Q: The target is a Streptomyces helix-turn-helix Psq domain: MTTAALEEVRSWPGTVSIQKAASALGISRNQLSRLIRSGQSPVRTIEMGSHCRIVTASLARVLDGGEA

The starting nanobody is: EVQLVESGGGLVQPGGSLRLSCAASGFTSIIISMAWYRQAPGKGRELVAGIIRGRFTYYADSVKGRFTISRDNAKNTLYLQMNSLRPEDTAVYYCAARDLSYSPTDGGIPYWGQGTLVTVSS

Modelled complex:
Amino acid sequence: MTTAALEEVRSWPGTVSIQKAASALGISRNQLSRLIRSGQSPVRTIEMGSHCRIVTASLARVLDGGEA
Amino acid sequence: EVQLVESGGGLVQPGGSLRLSCAASGFTSIIISMAWYRQAPGKGRELVAGIIRGRFTYYADSVKGRFTISRDNAKNTLYLQMNSLRPEDTAVYYCAARDLSYSPTDGGIPYWGQGTLVTVSS
């Protein structure tokens, strides 16, 4: 990951929308939503009634990346 | 220039196996996600399996338990091991990748390979 791209994500508010997180992960919103509903989310979520927010720090950790 | 080159397609009998490969080259930023899609004749393109940062994998329900996606980060190569193949798996299989040459508002633009044909038939 380039330093500039990761720094941009780290500058985002403490939570972001599913759409914004999905874009950053390189997958569709519907696919990320599906992963969240199945308990297999790559990122941490906060449930707010019918809304779901993504914890930005967890997104940054995925994008900072480890070896698979 | 960015290239995705698929290989490993072919003709196989039901119950057989194939391993698809997708060699990625020419990327100047990190590839954050890769996926396999397929398109059967007369149908739309559908997701088969995906991988995020080389470790988070996900699958279409129709292939879970039969297909395994993996990525060799050192070689920038994506794989799809397809077992217990069925006639309905017949399709052109496409490799897709997204990198971080994006602004957050753009969401990244996927790159596509040319496709490799898989035919499952007796």
């Amino acid at each position: 990951m380039t330093t500039a791209a990761l720094e941009e994500v780290r500058s985002w508010p403490g939570t972001v929308s599913i759409q914004k997180a999905a874009s950053a992960l390189g997958i569709s919103r519907n696919q990320l939503s599906r992963l969240i509903r199945s308990g297999q989310s790559p990122v941490r979520t906060i449930e707010m009634g019918s809304h779901c927010r993504i914890v930005t720090a967890s997104l940054a950790r995925v994008l900072d990346g480890g070896e698979a | 220039e960015v290239q995705l080159v698929e290989s490993g397609g072919g003709l196989v009998q039901p119950g057989g196996s194939l391993r698809l490969s997708c060699a990625a080259s020419g990327f100047t930023s990190i590839i954050i996600s890769m996926a396999w899609y397929r398109q059967a004749p007369g149908k739309g393109r559908e997701l088969v399996a995906g991988i995020i940062r080389g470790r988070f994998t996900y699958y279409a329900d129709s292939v879970k338990g039969r297909f395994t996606i993996s990525r060799d980060n050192a070689k920038n190569t994506l794989y799809l091991q397809m077992n217990s193949l069925r006639p309905e798996d017949t399709a052109v299989y496409y490799c897709a990748a997204r990198d971080l040459s994006y602004s957050p508002t753009d969401g990244g633009i996927p790159y596509w390979g040319q496709g490799t044909l898989v035919t499952v038939s007796s």

A: All structures and binding effects here are computed predictions rather than measurements.

Q: Numbering sequentially, binder Ile30 in CDR1 touches target Met1, and Tyr58 in CDR2 lies against target Ile27, Gln31 and Leu35. Should I expect valine in place of Ile30 and histidine in place of Tyr58 to change binding?

A: Predicted binding stays intact, and the starting design remains the baseline. Val30 has no steady partner, and His58 keeps only target Leu35. New hydrogen bonds from binder Ser33, Arg55 and Arg98 to the target backbone may compensate.

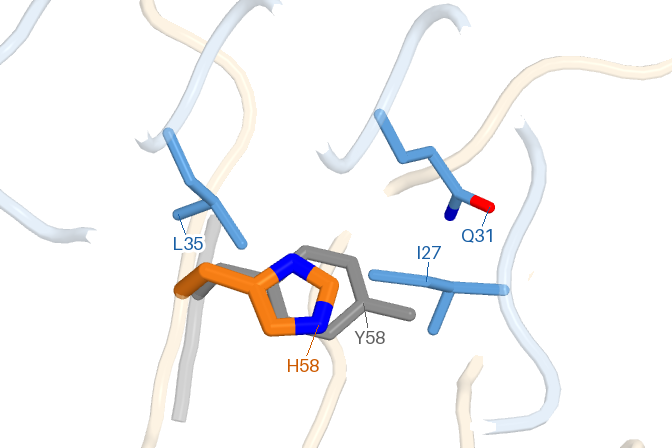
Histidine (orange) in place of Tyr58 (gray), with target Ile27, Gln31 and Leu35 (blue). Throughout, dashed lines are the polar contacts of just the one model drawn; the text follows the consensus of the predictions, so the two can differ.

Q: Binder Phe56 in CDR2 rests on target Pro42. Does valine in place of Phe56 make a better binder?

A: No, they are predicted to be on par. Valine reaches both Leu35 and Pro42 of the target, so this nonpolar patch seems not to need a ring.

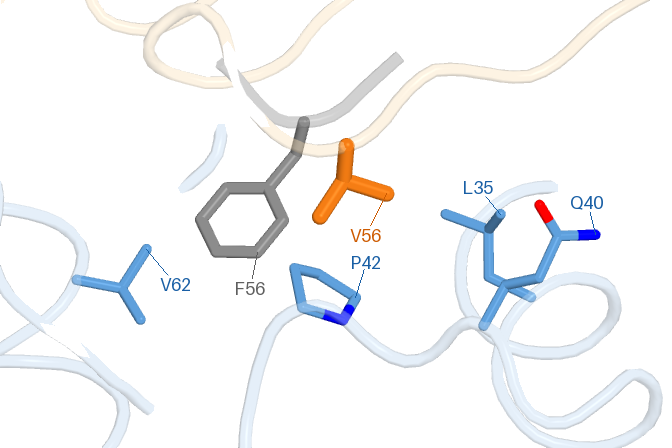
Valine in place of Phe56, near target Leu35 and Pro42.

Q: In CDR2, Arg53 contacts target Leu63 and hydrogen-bonds to its backbone, while Gly54 has no steady partner. If built, would a variant with methionine in place of each beat the baseline?

A: Probably not; they would be even. Met53 only grazes target Val62 and Leu63, Met54 finds no lasting contact, and binder Tyr58 loses target Ile27. The arginine's hydrogen bond looks dispensable.

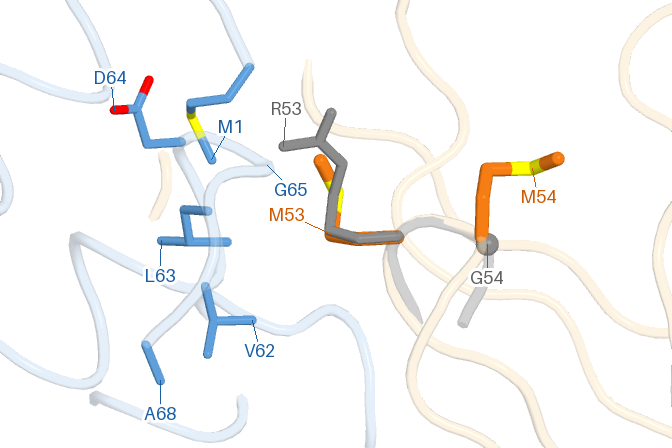
Methionines in place of Arg53 and Gly54, near target Val62 and Leu63.

Q: Ser33 in CDR1 sits against target Gly26 and hydrogen-bonds to its backbone. Should valine in place of Ser33, with tyrosine in place of Arg53 beside target Leu63, alter binding?

A: Yes, for the worse in the prediction, and no reliable binding arrangement emerges. Position 53 tolerated methionine, which casts suspicion on losing the serine hydroxyl, but either replacement could be responsible.

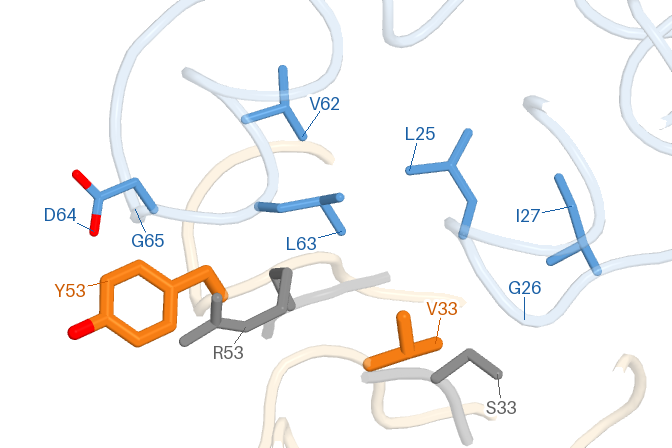
Valine in place of Ser33 and tyrosine in place of Arg53, near target Gly26 and Leu63.

Q: Ile32 in CDR1 meets target Leu25 and Leu63, and Tyr102 in CDR3 brushes target Ala24. Is the binder better with leucine in place of Ile32 and tryptophan in place of Tyr102?

A: No, it is modelled as about equal. Leu32 shifts to target Gly26, Trp102 has no steady partner, and binder Ser33, Tyr58 and Pro104 lose some packing. The contacts don't explain why these losses are tolerated.

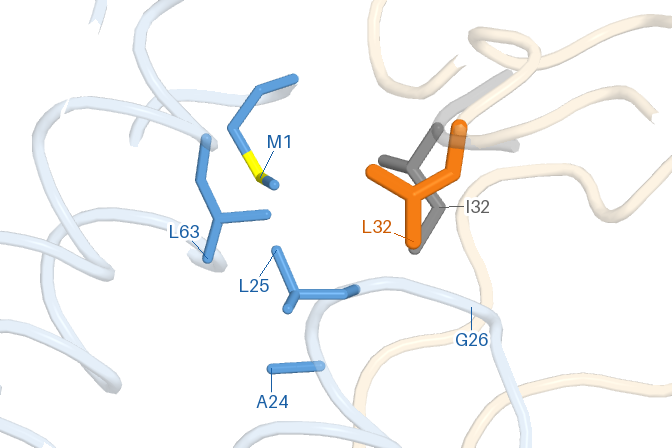
Leucine in place of Ile32, near target Leu25, Gly26 and Leu63.

Q: Gly107 in CDR3 grazes target Ser23. Would serine in place of Gly107, with aspartate in place of Phe56 on target Pro42, beat the baseline?

A: It is predicted to fall far short, and cannot be placed confidently on the target. Burying a charge against a nonpolar patch is a plausible cost, though the serine may contribute.

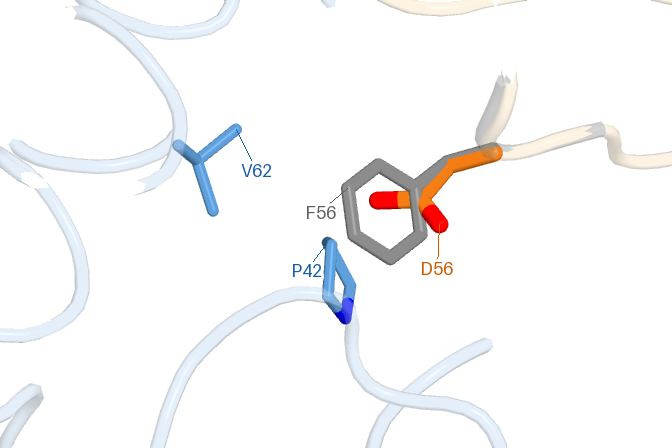
Aspartate in place of Phe56, overlaid on the baseline pose near target Pro42 and Val62.

Q: Arg98 in CDR3 lies against target Gly26. Should I expect glutamate in place of Arg98 to leave binding intact?

A: No, predicted binding is far worse, with no dependable arrangement. Backbone carbonyls around this target loop may suit a positive side chain and repel a negative one.

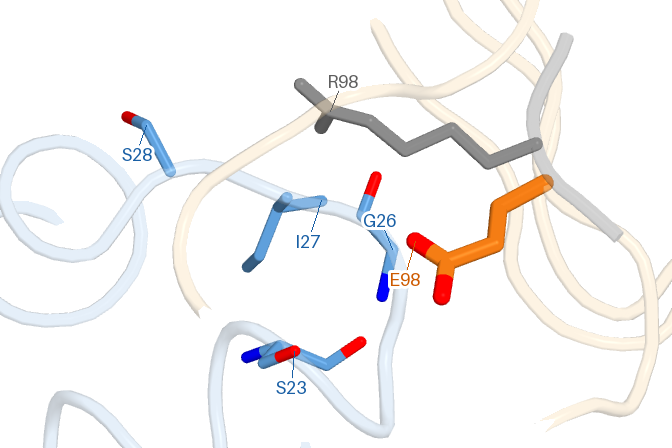
Glutamate in place of Arg98, near target Ser23 and Gly26.

Q: Ile52 in CDR2 nestles against target Leu25 and Ile27. Does serine in place of Ile52 give a better binder?

A: No, a poorer one is predicted, and its placement is uncertain. Small, polar serine probably cannot cover those hydrophobic side chains.

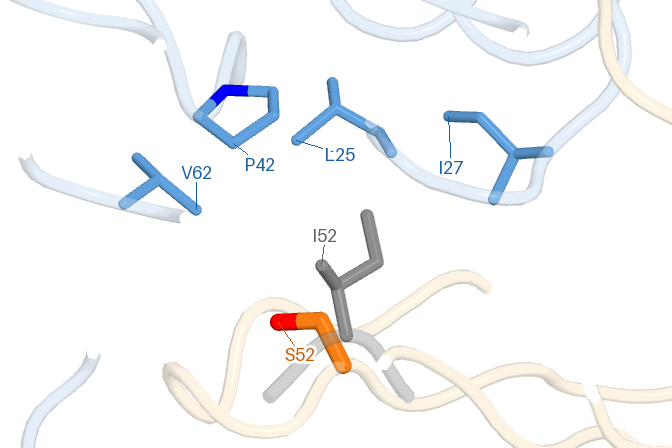
Serine in place of Ile52, overlaid on the baseline pose near target Leu25 and Ile27.

Q: Would isoleucine in place of Arg53, the hydrogen-bond partner of target Leu63, outdo the baseline?

A: Probably not; they are computed to be even. Isoleucine still touches target Leu63 without the bond, while binder Tyr58 loses target Ile27. Nonpolar contact seems sufficient here.

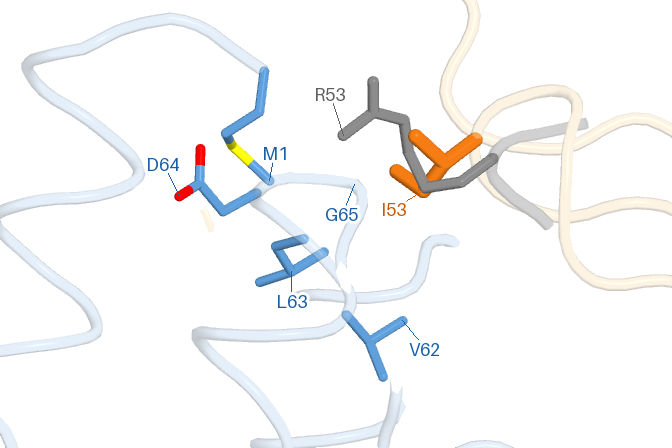
Isoleucine in place of Arg53, near target Val62 and Leu63.

Q: Arg55 in CDR2 skims target Arg61, Gly66, Glu67 and Ala68. Should methionine in place of Arg55, with glutamate in place of Gly107 near target Ser23, change binding?

A: Expect it to stay intact. Met55 grazes target Glu67, Glu107 hydrogen-bonds to target Gln19, and binder Arg98 bonds to the backbone of target Ser23. Binder Ser33 loses its packing on target Gly26. The new bonds may merely replace bonds to water.

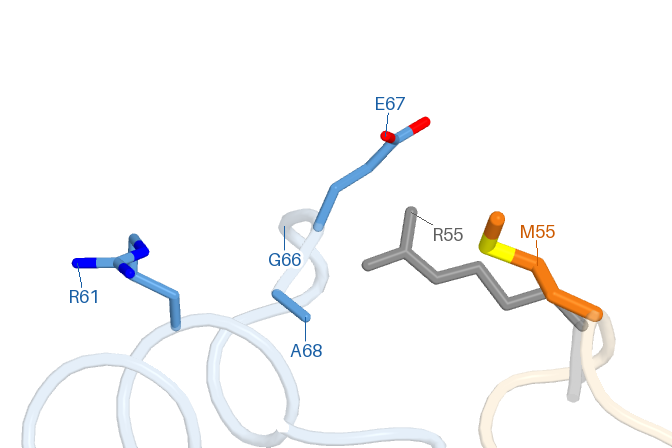
Methionine in place of Arg55, near target Arg61 and Glu67.

Q: Is the binder better with methionine in place of Ile52, which covers target Leu25 and Ile27?

A: No, it is predicted to be poorer, with no trustworthy fit. Since serine also lost ground, the site seems to need isoleucine's branched shape as well as its hydrophobicity.

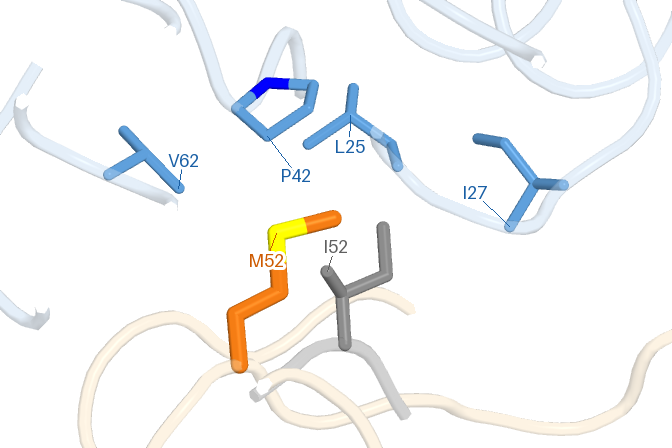
Methionine in place of Ile52, near target Leu25 and Ile27.

Q: Binder Tyr102 only brushes target Ala24. If built, would the variant with valine in place of Tyr102 beat the baseline?

A: Most likely yes, by the prediction, and it becomes the baseline. Val102 makes no steady target contact, so the contacts don't explain the gain.

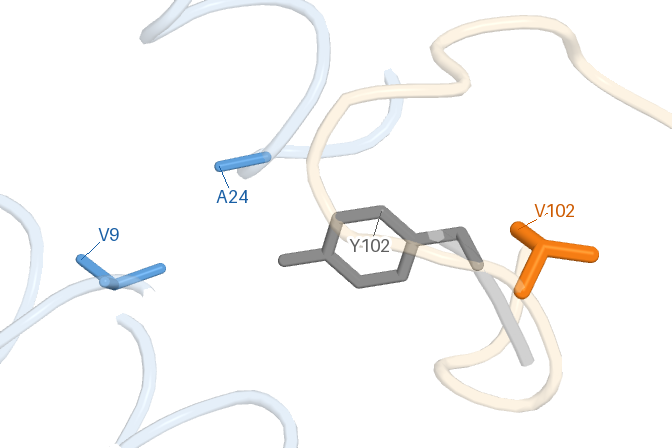
Valine in place of Tyr102, near target Val9 and Ala24.

Q: Binder Ser33 bonds to the backbone of target Gly26, and Thr105 in CDR3 leans on target Trp12. Should tyrosine in place of Ser33 and valine in place of Thr105 affect binding?

A: Yes, it is predicted to become far worse, with no convincing arrangement. A ring may not fit where serine approaches the target backbone. Both variants lacking Ser33 suffer, although neither isolates it.

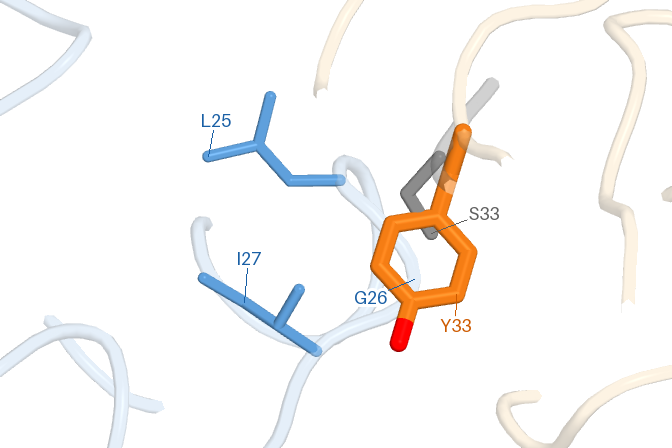
Tyrosine in place of Ser33, near target Leu25, Gly26 and Ile27.

Q: Binder Ile32 touches target Leu25 and Leu63, and Arg98 touches target Gly26. Do valine in place of Ile32 and lysine in place of Arg98 make a better binder?

A: Yes, a better one is predicted, and both join the baseline. Val32 keeps the same partners, while Lys98 retains target Gly26, adds Ala24 and hydrogen-bonds to the Ser23 backbone. That closer fit may help, but the credit cannot be divided.

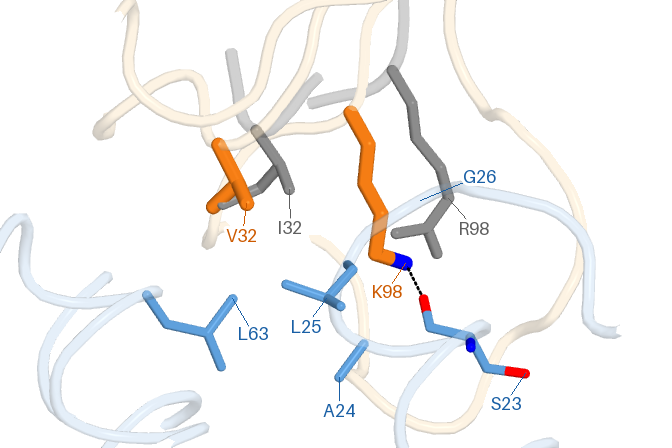
Valine in place of Ile32 and lysine in place of Arg98, near target Ser23, Ala24, Leu25 and Leu63.

Q: Binder Ser29 contacts target Thr2, and Val32 contacts target Leu25 and Leu63. Would glycine in place of Ser29 and leucine in place of Val32 beat this baseline?

A: Probably not; it is predicted to fall far short. Leu32 keeps its partners, but binder Gly29 and Leu100 both lose target Thr2. Glycine may loosen CDR1. Leucine was tolerated earlier, though in a different setting, so it may share the blame.

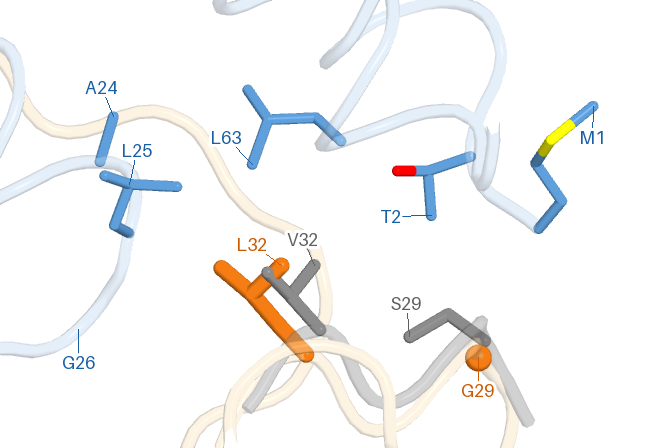
Glycine in place of Ser29 and leucine in place of Val32, near target Thr2, Leu25 and Leu63.

Q: Should I expect arginine in place of Thr105, which leans on target Trp12, to change binding?

A: No, predicted binding holds. Arginine has no steady partner, suggesting that the threonine's contact contributes little.

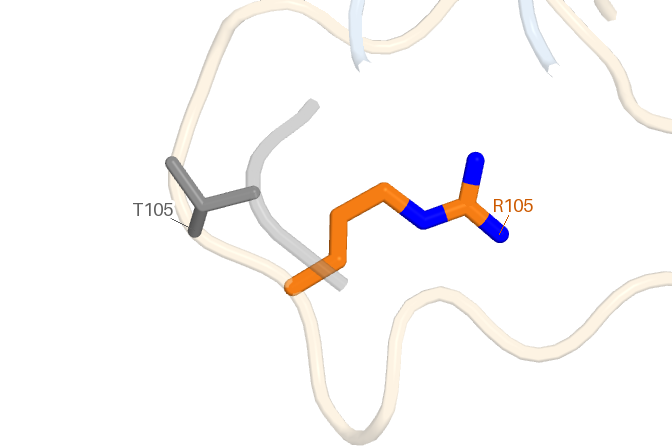
Arginine in place of Thr105, with the baseline overlaid on the variant's pose and no target residue close enough to draw.

Q: At that same contact with target Trp12, is asparagine in place of Thr105 better?

A: No, they are modelled as on par. Asparagine hydrogen-bonds to target Glu8 and Lys20 instead, apparently an even trade.

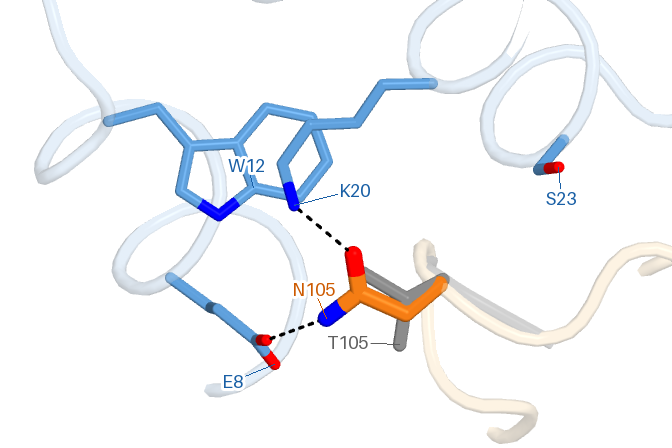
Asparagine in place of Thr105, near target Glu8, Trp12 and Lys20.

Q: Binder Arg55 now skims target Gly65, Gly66 and Glu67. Would tyrosine in place of Arg55 outperform the baseline?

A: Probably not; a tie is predicted. Tyrosine hydrogen-bonds to the backbone of target Gly66, but a bond to a possibly mobile tail may be worth little.

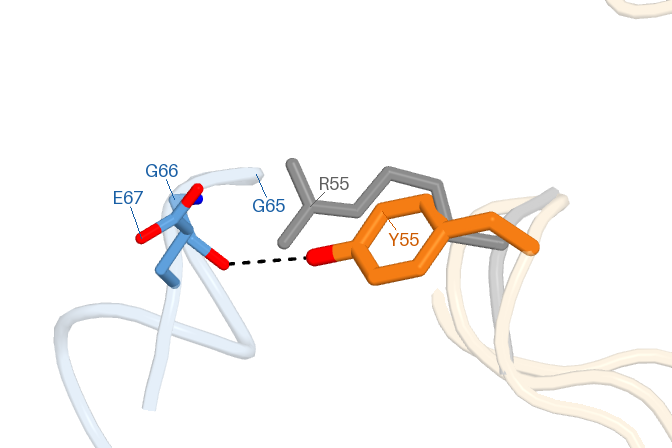
Tyrosine in place of Arg55, near target Gly65, Gly66 and Glu67.

Q: Binder Ile30 now grazes target Thr2, and Phe56 rests on target Pro42. Should proline in place of Ile30 and threonine in place of Phe56 change binding?

A: Yes, for the better in the prediction, and both are kept. Pro30 brushes target Met1, and Thr56 meets target Leu35 and Pro42. Binder Asp61 gains a salt bridge with target Arg34, and binder Leu100 moves from target Thr2 to Thr3. Proline may stiffen CDR1, or threonine may allow a closer approach, although similarly sized valine alone brought no gain.

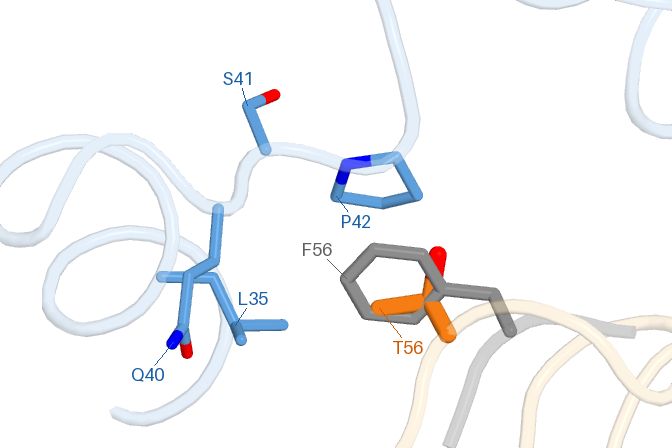
Threonine in place of Phe56, near target Leu35 and Pro42.

Q: Which design is best overall?

A: The one carrying Pro30, Val32, Thr56, Lys98 and Val102. It has a confidently modelled interface and is predicted to bind far better than the start: EVQLVESGGGLVQPGGSLRLSCAASGFTSPIVSMAWYRQAPGKGRELVAGIIRGRTTYYADSVKGRFTISRDNAKNTLYLQMNSLRPEDTAVYYCAAKDLSVSPTDGGIPYWGQGTLVTVSS

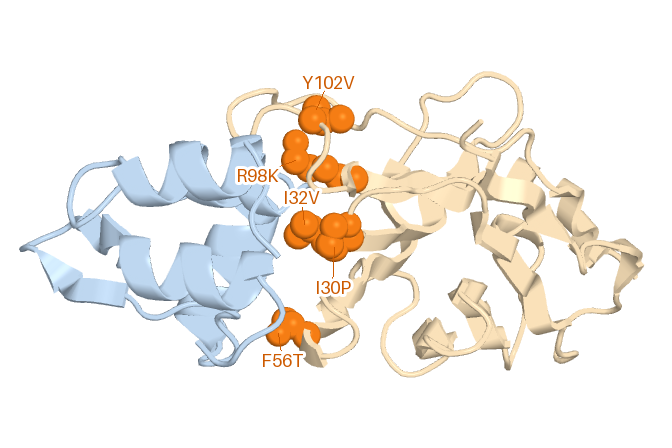
The final complex, with the target pale blue, the binder pale orange and side chains that differ from the start as orange spheres.

Q: What does this target want from a binder?

A: The predictions favor a close fit around target Ala24 to Ile27 and the neighboring hydrophobic surface. On the binder, that means compact, branched Val32 and Ile52, probably a small hydrogen-bonding residue at 33, and a positive side chain at 98.

Around these, an uncharged residue at 56 covers target Leu35 and Pro42, Tyr58 and Leu47 meet target Gln31, and Asp61 pairs with target Arg34. Binder Leu100 and Pro104 lie along the target's first helix. Valine is favored over an aromatic ring at 102, while positions 53, 55 and 105 accept varied chemistry.

The predictions argue against glutamate at 98 and serine or methionine at 52. Less certainly, because they come from paired replacements, they also disfavor bulk at 33, aspartate at 56 and glycine at 29.